User: The target is a glyoxalase/fosfomycin resistance/dioxygenase domain-containing protein from Bacteria, and this sequence may be one domain of it: MVKAHRSQHSIQLAVSQLVVTEAFYAGILELPIRRSFSAPGAPEHLIVDMEGISLIFVEEGDVIRTHPILEHRFGMFPKGVGLTLHFEVQDIEGIRDAILEEDMEILYHLEEKPYGVKEMWCFDPDGYLIALEEPTVRRSKAGR
The binder is a 92-residue minibinder, starting from this sequence: GKPKFSEEDIELFKKLAEKFRGGTADDDDYDAFLEIYAKHTGLSSEEAKELFKDVIKNADGDDDDEERKKLQRNLRLVLRYLIKKLEEVLDN

Modelled complex:
């Protein structure tokens, strides 16, 4: 057990199936993700804690059951048009290889940028646009 | 708590991971996947079957349908993650 809950800002994203979302974000991107409940008896959701903000994935079926008035806004693909999720990752080449193996859509192929990162843009299983980067800066010299 | 994995469960995980990696998984291997998933998550077998029924069914279908291809890809993502978790459960 690492830390107590803190008040933070959050963004909630609806997804088709949490198990698939978990497989992508935890399994391929290797982001620290945890399962949680908002209350006893409530549906599970996934949380990615980022500095100052939490990203929360919820199953869209659960959102529709709770808020039927929203039904006409769900069920479409891709999700999140106009939203881009930015993540720093480790082993972006391994991630690129996994994405290619699973025949997932890439928007911008992996490329080393002049400002010291490797960068790749792709889509998650629900079509959310994902921008991935990994710093390429070598270990800095001792001596600050 | 959650159910603990027995030594027999660990051996099953190893065999299943080999089959998924080798591309030799069959219908019985998918059933074993659902049992392992249920054990890991605390779901009943029926709940696990319900959760994955459409994805598993479409994995047996024709690859021409764009929606079906997406569902088959989703199954592969879940299997990849399960294999990763099985490897983490194994000693070493």
Which part of the target does it cover?

Reply: It covers a patch with a greasy centre and an acidic rim. The target's helices supply Val19, Val20, Ala23, Ala26, Gly27, Ile28 and Ala98, along with the acids Glu22, Glu101 and Glu102. Its loops add Gln17, Glu30, Phe77, Met104 and Pro125. Most of the binder's contacts come from helix 4, where Leu77, Val78 and Tyr81 meet the greasy centre while Arg76, Arg80 and Lys84 pair with the acids. Helix 3 adds Leu51 and Phe52. Nobody has measured binding here: both the structures and the effects described are what a structure prediction model puts out.

User: Start with helix 3. What does Phe52Tyr do?

Reply: In the starting design, the binder's Phe52 rests against the target's Val19. With Tyr there, computed binding is about level, so the baseline keeps Phe52. Tyr52 has no lasting contact with the target, though the binder's Arg21 now touches Glu101. The ring stays aromatic but gains a polar hydroxyl, which probably suits Val19 less well.

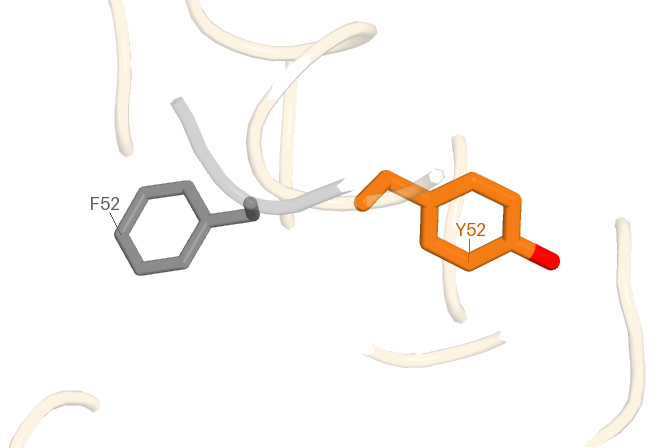
Close-up of Phe52Tyr, old side chain gray and new one orange, with the old binder laid onto the new pose; target residues would be blue, but none is close enough to be drawn. These views use one predicted model apiece and draw its polar contacts as dashes; the discussion ignores those that don't recur across predictions.

User: Next is Asn74Leu on helix 4. Isn't Asn an odd neighbour for a greasy patch?

Reply: It looks like one, since the binder's Asn74 lies against the target's Val20. Even so, the modelled interface neither improves nor deteriorates, and the baseline is unchanged. Leu74 still meets Val20. Elsewhere, Arg21 reaches Glu101 and Arg73 hydrogen-bonds to the backbone of Asp103, while Lys70 loses Phe77 and Leu77 loses Pro125. These gains and losses may roughly cancel.

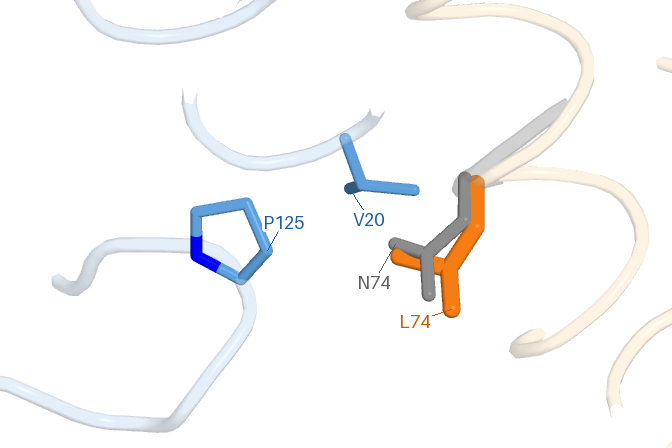
Close-up of Asn74Leu, with the target's Val20 and Pro125.

User: And Leu77Val, a little further along the same helix?

Reply: The binder's Leu77 touches Glu102, Met104 and Pro125 on the target. Shortening it to Val is expected to leave affinity much the same, and Leu77 stays in the baseline. Val77 keeps Glu102 but trades Met104 and Pro125 for Ala23, Phe24 and Ile28. One greasy side chain replaces another and still finds greasy neighbours, which may be why little changes.

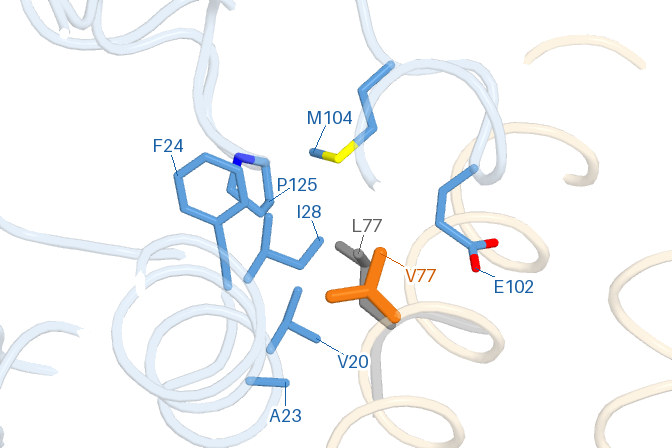
Close-up of Leu77Val, with the target's Val20, Ala23, Phe24, Ile28, Glu102, Met104 and Pro125.

User: What about Val55Ala on helix 3?

Reply: Val55 sits at the edge of the interface, only grazing the target's Gln17. With Ala, the binder is predicted to bind more tightly, a plain gain, so Ala55 joins the baseline. The new residue grazes Gln17 just as lightly, so the contacts don't explain the improvement. Ala is smaller, but whether that is what matters remains open.

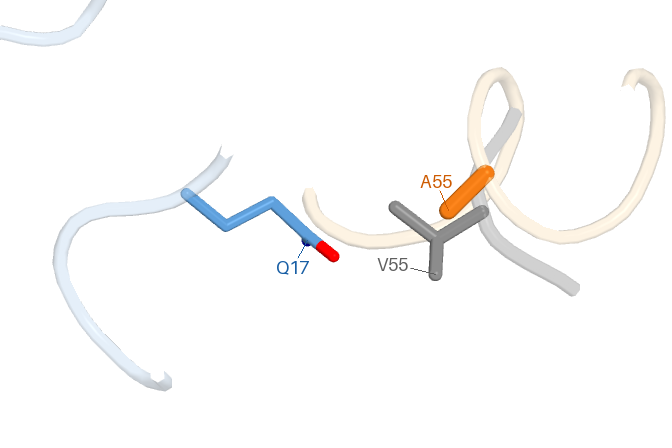
Close-up of Val55Ala, the old binder laid onto the new pose, with the target's Gln17.

User: With Ala55 in place, what follows from Leu51Arg?

Reply: Leu51 meets the target through its backbone, which hydrogen-bonds to Gln17. The substitution is expected to enhance affinity, again plainly, and the baseline now carries Arg51 as well as Ala55. The backbone bond survives, and the new side chain forms salt bridges with the target's Glu59 and Asp62. The binder's Tyr37 also comes to rest on Val19. A positive charge facing two acids is the likely reason.

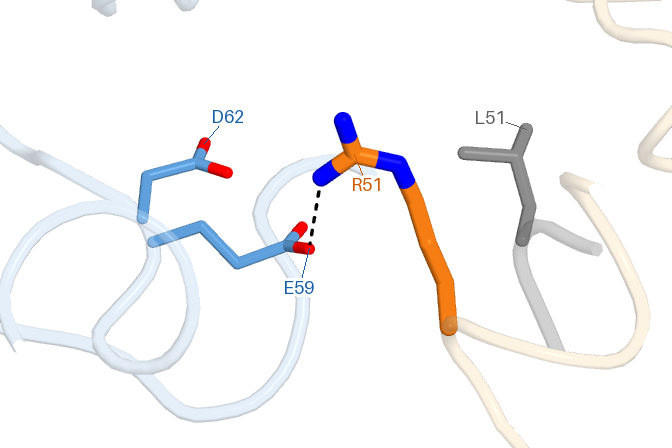
Close-up of Leu51Arg, with the target's Glu59 and Asp62.

User: Would Lys70Arg on helix 4 matter, given that the charge stays the same?

Reply: Lys70 lies against the target's Phe77. Despite the shared charge, the modelled interface deteriorates by a large margin, and Lys70 is kept. Arg70 still touches Phe77, and Arg21 gains a salt bridge with Glu101. However, Arg51 loses its salt bridge with Glu59, and Phe52 loses Gln17. Those losses fit a weaker interface, but nothing shows why Arg70 would cause them.

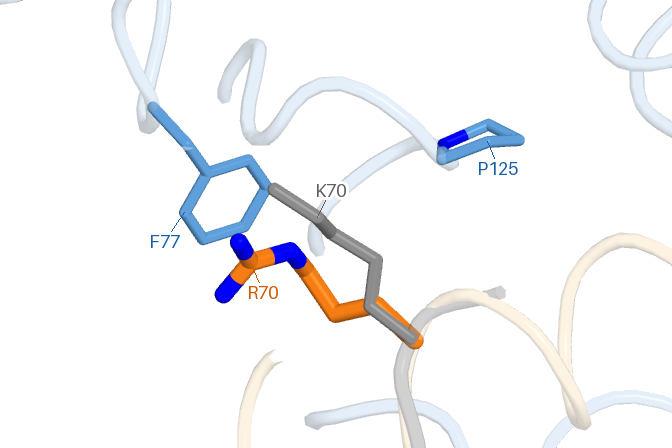
Close-up of Lys70Arg, with the target's Phe77 and Pro125.

User: Helix 1 hasn't come up yet. What happens with Arg21Val?

Reply: In the current baseline, Arg21's side chain hydrogen-bonds to the backbone of the target's Glu101 and forms a salt bridge with Glu102. With Val, computed binding goes down sharply, so Arg21 stays. Val21 has no lasting contact with the target. Arg51 also loses Glu59 and Phe52 loses Gln17, although Leu77 picks up Ile28. An uncharged side chain cannot pair with Glu102, which probably accounts for part of the drop.

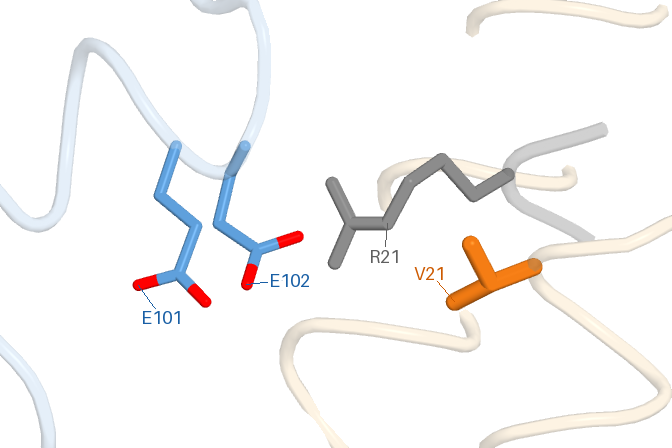
Close-up of Arg21Val, with the target's Glu101 and Glu102.

User: Phe52Tyr was tried on the starting design. Does it behave the same on this baseline?

Reply: Phe52 now touches both Gln17 and Val19 on the target. This time the substitution is predicted to make the binder bind far more weakly, so Phe52 remains. Tyr52 keeps only slight contact with those two residues, and Arg21 loses its hydrogen bond to the backbone of Glu101. The added polar group may again sit poorly beside Val19. The same substitution made no real difference earlier, so its cost seems to depend on the rest of the design.

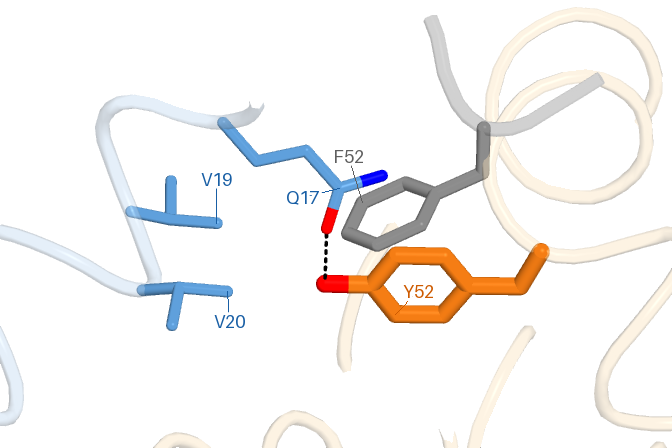
Close-up of Phe52Tyr on the newer baseline, with the target's Gln17, Val19 and Val20.

User: Back to helix 1: could Arg21Tyr work, since Tyr is large and can still hydrogen-bond?

Reply: The residue being replaced holds Glu101 by its backbone and Glu102 by charge. Tyr is expected to reduce affinity greatly, and the baseline keeps Arg21. All that is left at this position is a light touch on Glu101. Like Val, Tyr lacks the positive charge that pairs with Glu102, so size alone doesn't seem to make up for it.

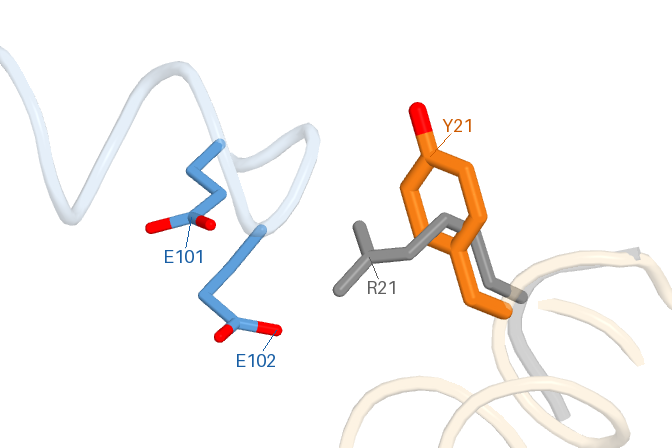
Close-up of Arg21Tyr, with the target's Glu101 and Glu102.

User: What about Lys84His, near the end of helix 4?

Reply: Lys84's side chain hydrogen-bonds to the backbone of the target's Gly27 and forms a salt bridge with Glu30. Computed binding barely moves with His, and Lys84 stays in the baseline. His84 makes no steady contact with the target, so the model seems to put little weight on the two that disappear.

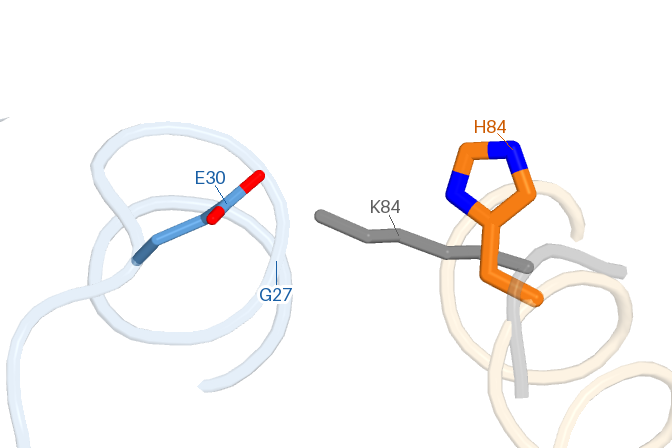
Close-up of Lys84His, with the target's Gly27 and Glu30.

User: Asp65Pro is at the other end of that helix. Does it do anything?

Reply: Asp65 has no lasting contact with the target, and neither does Pro65. The prediction is essentially flat, so Asp65 is retained. With no contact on either side of the swap, the interface gives little reason to expect a change.

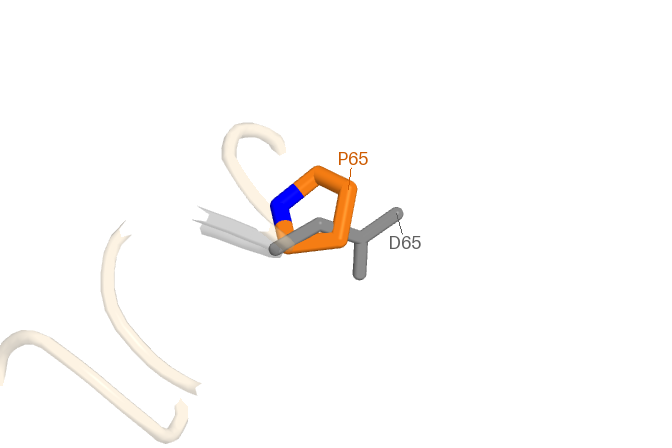
Close-up of Asp65Pro, with no target residue close enough to be drawn.

User: And Arg73Tyr, in the middle of helix 4?

Reply: Arg73 rests on the target's Met104. With Tyr, the modelled interface deteriorates, plainly though not drastically, and the baseline holds on to Arg73. Tyr73 finds no steady partner on the target, and the backbone of Arg51 loses its hydrogen bond to Gln17. Both losses fit the result, but the contacts don't show which one counts.

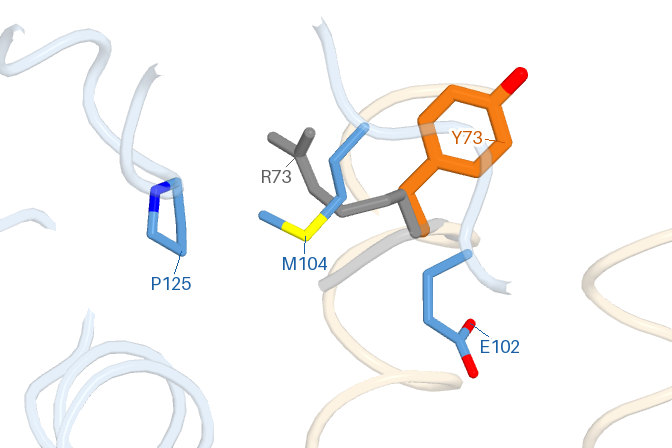
Close-up of Arg73Tyr, with the target's Glu102, Met104 and Pro125.

User: Does Arg76Met give up something important?

Reply: It gives up a good deal on paper: Arg76's side chain hydrogen-bonds to the backbone of the target's Glu102 and forms a salt bridge with the same residue. Yet affinity is predicted to stay about where it was, and Arg76 remains. Met76 still lies against Glu102, while Arg80 loses Ala98. The binder's Arg21 and Arg80 also pair with Glu102, which may soften the loss.

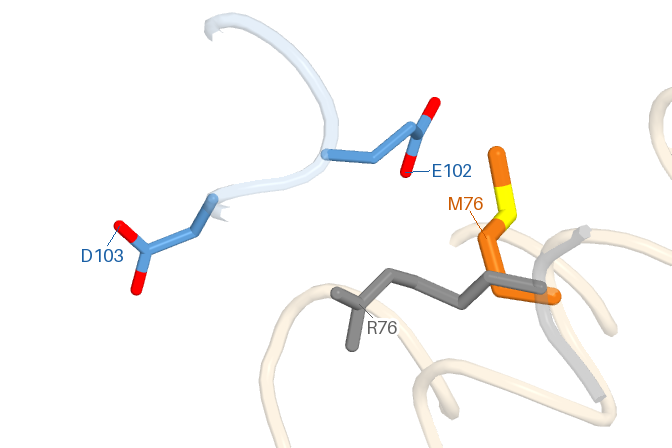
Close-up of Arg76Met, with the target's Glu102 and Asp103.

User: How does Arg73Thr compare with Tyr at that position?

Reply: Arg73's contact with Met104 is again what is at stake. With Thr, computed binding is practically unchanged, and the baseline stays put. Thr73 only brushes Glu102 and Met104, while Leu77 gains Ile28. Since so little contact is tolerated here, losing Met104 probably isn't the whole reason Tyr73 does worse.

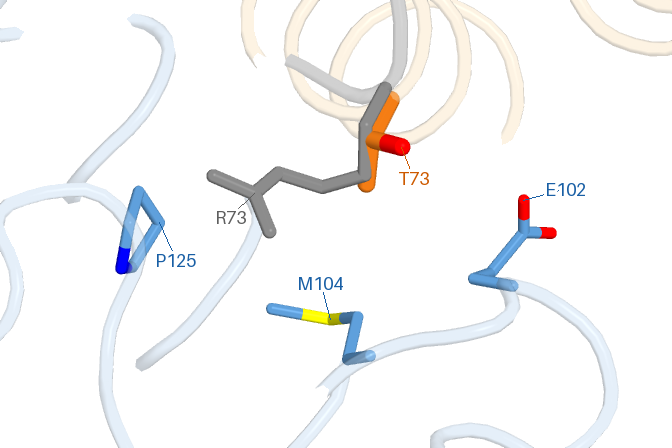
Close-up of Arg73Thr, with the target's Glu102, Met104 and Pro125.

User: Lys84Leu removes the charge at position 84 altogether. What then?

Reply: That puts the side chain's bond to Gly27's backbone and its salt bridge with Glu30 at risk. The model expects no real shift in affinity, and Lys84 is kept. Leu84 merely skims Gly27. As with His84, losing the charge pair with Glu30 has no clear predicted cost.

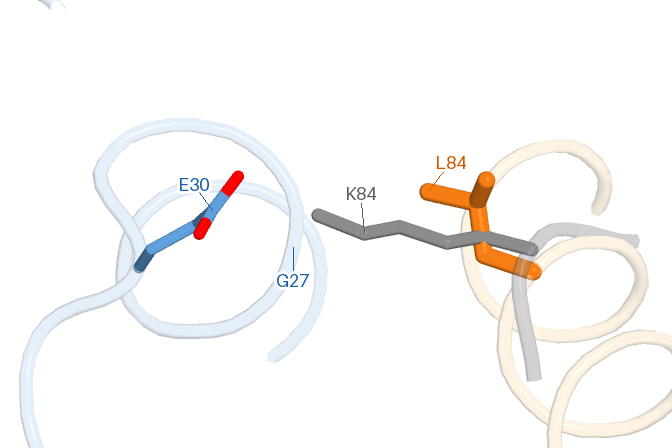
Close-up of Lys84Leu, with the target's Gly27 and Glu30.

User: Phe52 touches Gln17, so would Phe52Gln suit it better?

Reply: Phe52 touches Val19 as well as Gln17. With Gln, the binder is predicted to bind more weakly, a plain loss, and Phe52 stays. Gln52 does hydrogen-bond to Gln17, and Lys84 touches Glu30, but the contact with Val19 is gone. A polar side chain is probably a poor substitute for Phe beside that valine.

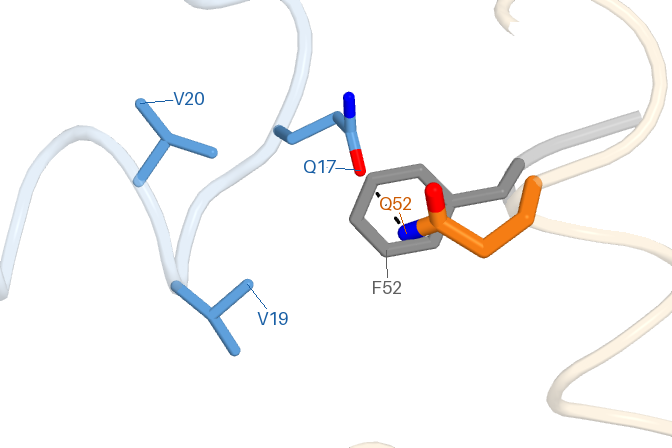
Close-up of Phe52Gln, with the target's Gln17, Val19 and Val20.

User: What does Tyr81Phe show about the hydroxyl on Tyr81?

Reply: Tyr81 hydrogen-bonds to the target's Glu22 and lies against Glu22, Ala23, Ala26 and Gly27. Removing the hydroxyl leaves the modelled interface about as good as before, and the baseline keeps Tyr81. Phe81 loses the hydrogen bond but touches the same four residues, so the aromatic ring may matter more than the hydroxyl.

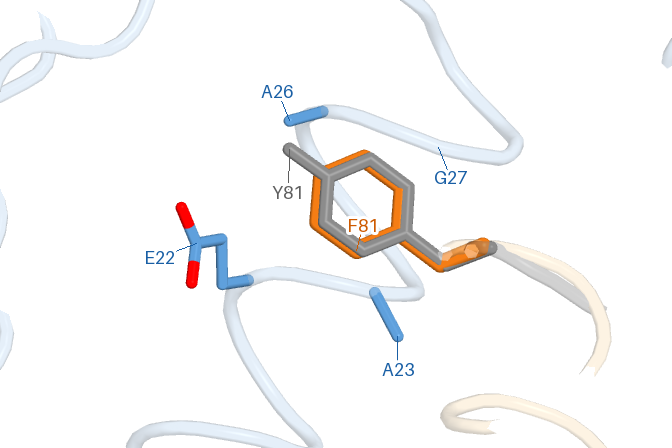
Close-up of Tyr81Phe, with the target's Glu22, Ala23, Ala26 and Gly27.

User: And Lys84Gln, which is polar but uncharged?

Reply: Lys84 has the same two partners as before, Gly27's backbone and Glu30. Gln gives no meaningful change in predicted affinity, so the baseline stands. Gln84 keeps the side-chain hydrogen bond to Gly27's backbone and rests on that glycine, but loses the salt bridge. That matches His and Leu: position 84 looks tolerant.

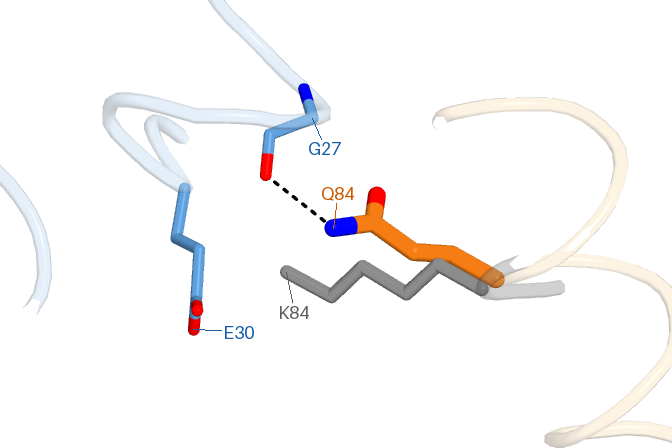
Close-up of Lys84Gln, with the target's Gly27 and Glu30.

User: So which design comes out on top, and what does this target want from a binder?

Reply: The best design is the baseline set at the Leu51Arg step, which carries Val55Ala and Leu51Arg and is predicted to bind far more tightly than the start: GKPKFSEEDIELFKKLAEKFRGGTADDDDYDAFLEIYAKHTGLSSEEAKERFKDAIKNADGDDDDEERKKLQRNLRLVLRYLIKKLEEVLDN

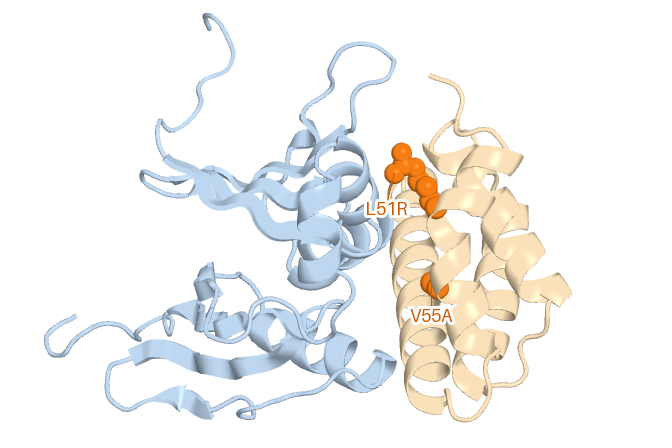
The whole final complex, target pale blue and binder pale orange, with the side chains that differ from the start, Arg51 and Ala55, as orange spheres.

The predictions favor positive charge facing the target's acids, in the right places. Arg21 appears to carry real weight beside Glu101 and Glu102, since both Val and Tyr there cost a great deal. Arg51 is favored over Leu, probably because it reaches Glu59 and Asp62. Charge isn't equally valuable everywhere, though: Arg76 and Lys84 both have acidic partners, yet uncharged replacements are predicted to cost little.

Position 52 wants a greasy aromatic side chain against Val19. On the improved baseline both Tyr and Gln do worse there, though Tyr is neutral on the starting design. At position 81 an aromatic ring seems to be enough, with or without its hydroxyl. Position 77 accepts either Leu or Val, and position 74 either Asn or Leu, though both were tested only on the starting design.

Some preferences lack a clear cause. Lys70 is strongly favored over Arg, Ala55 is favored over Val, and position 73 accepts Thr but not Tyr. What to avoid, then, is removing the charge at 21, adding polarity at 52, or assuming that a similar side chain, such as Arg for Lys at 70, is a safe swap.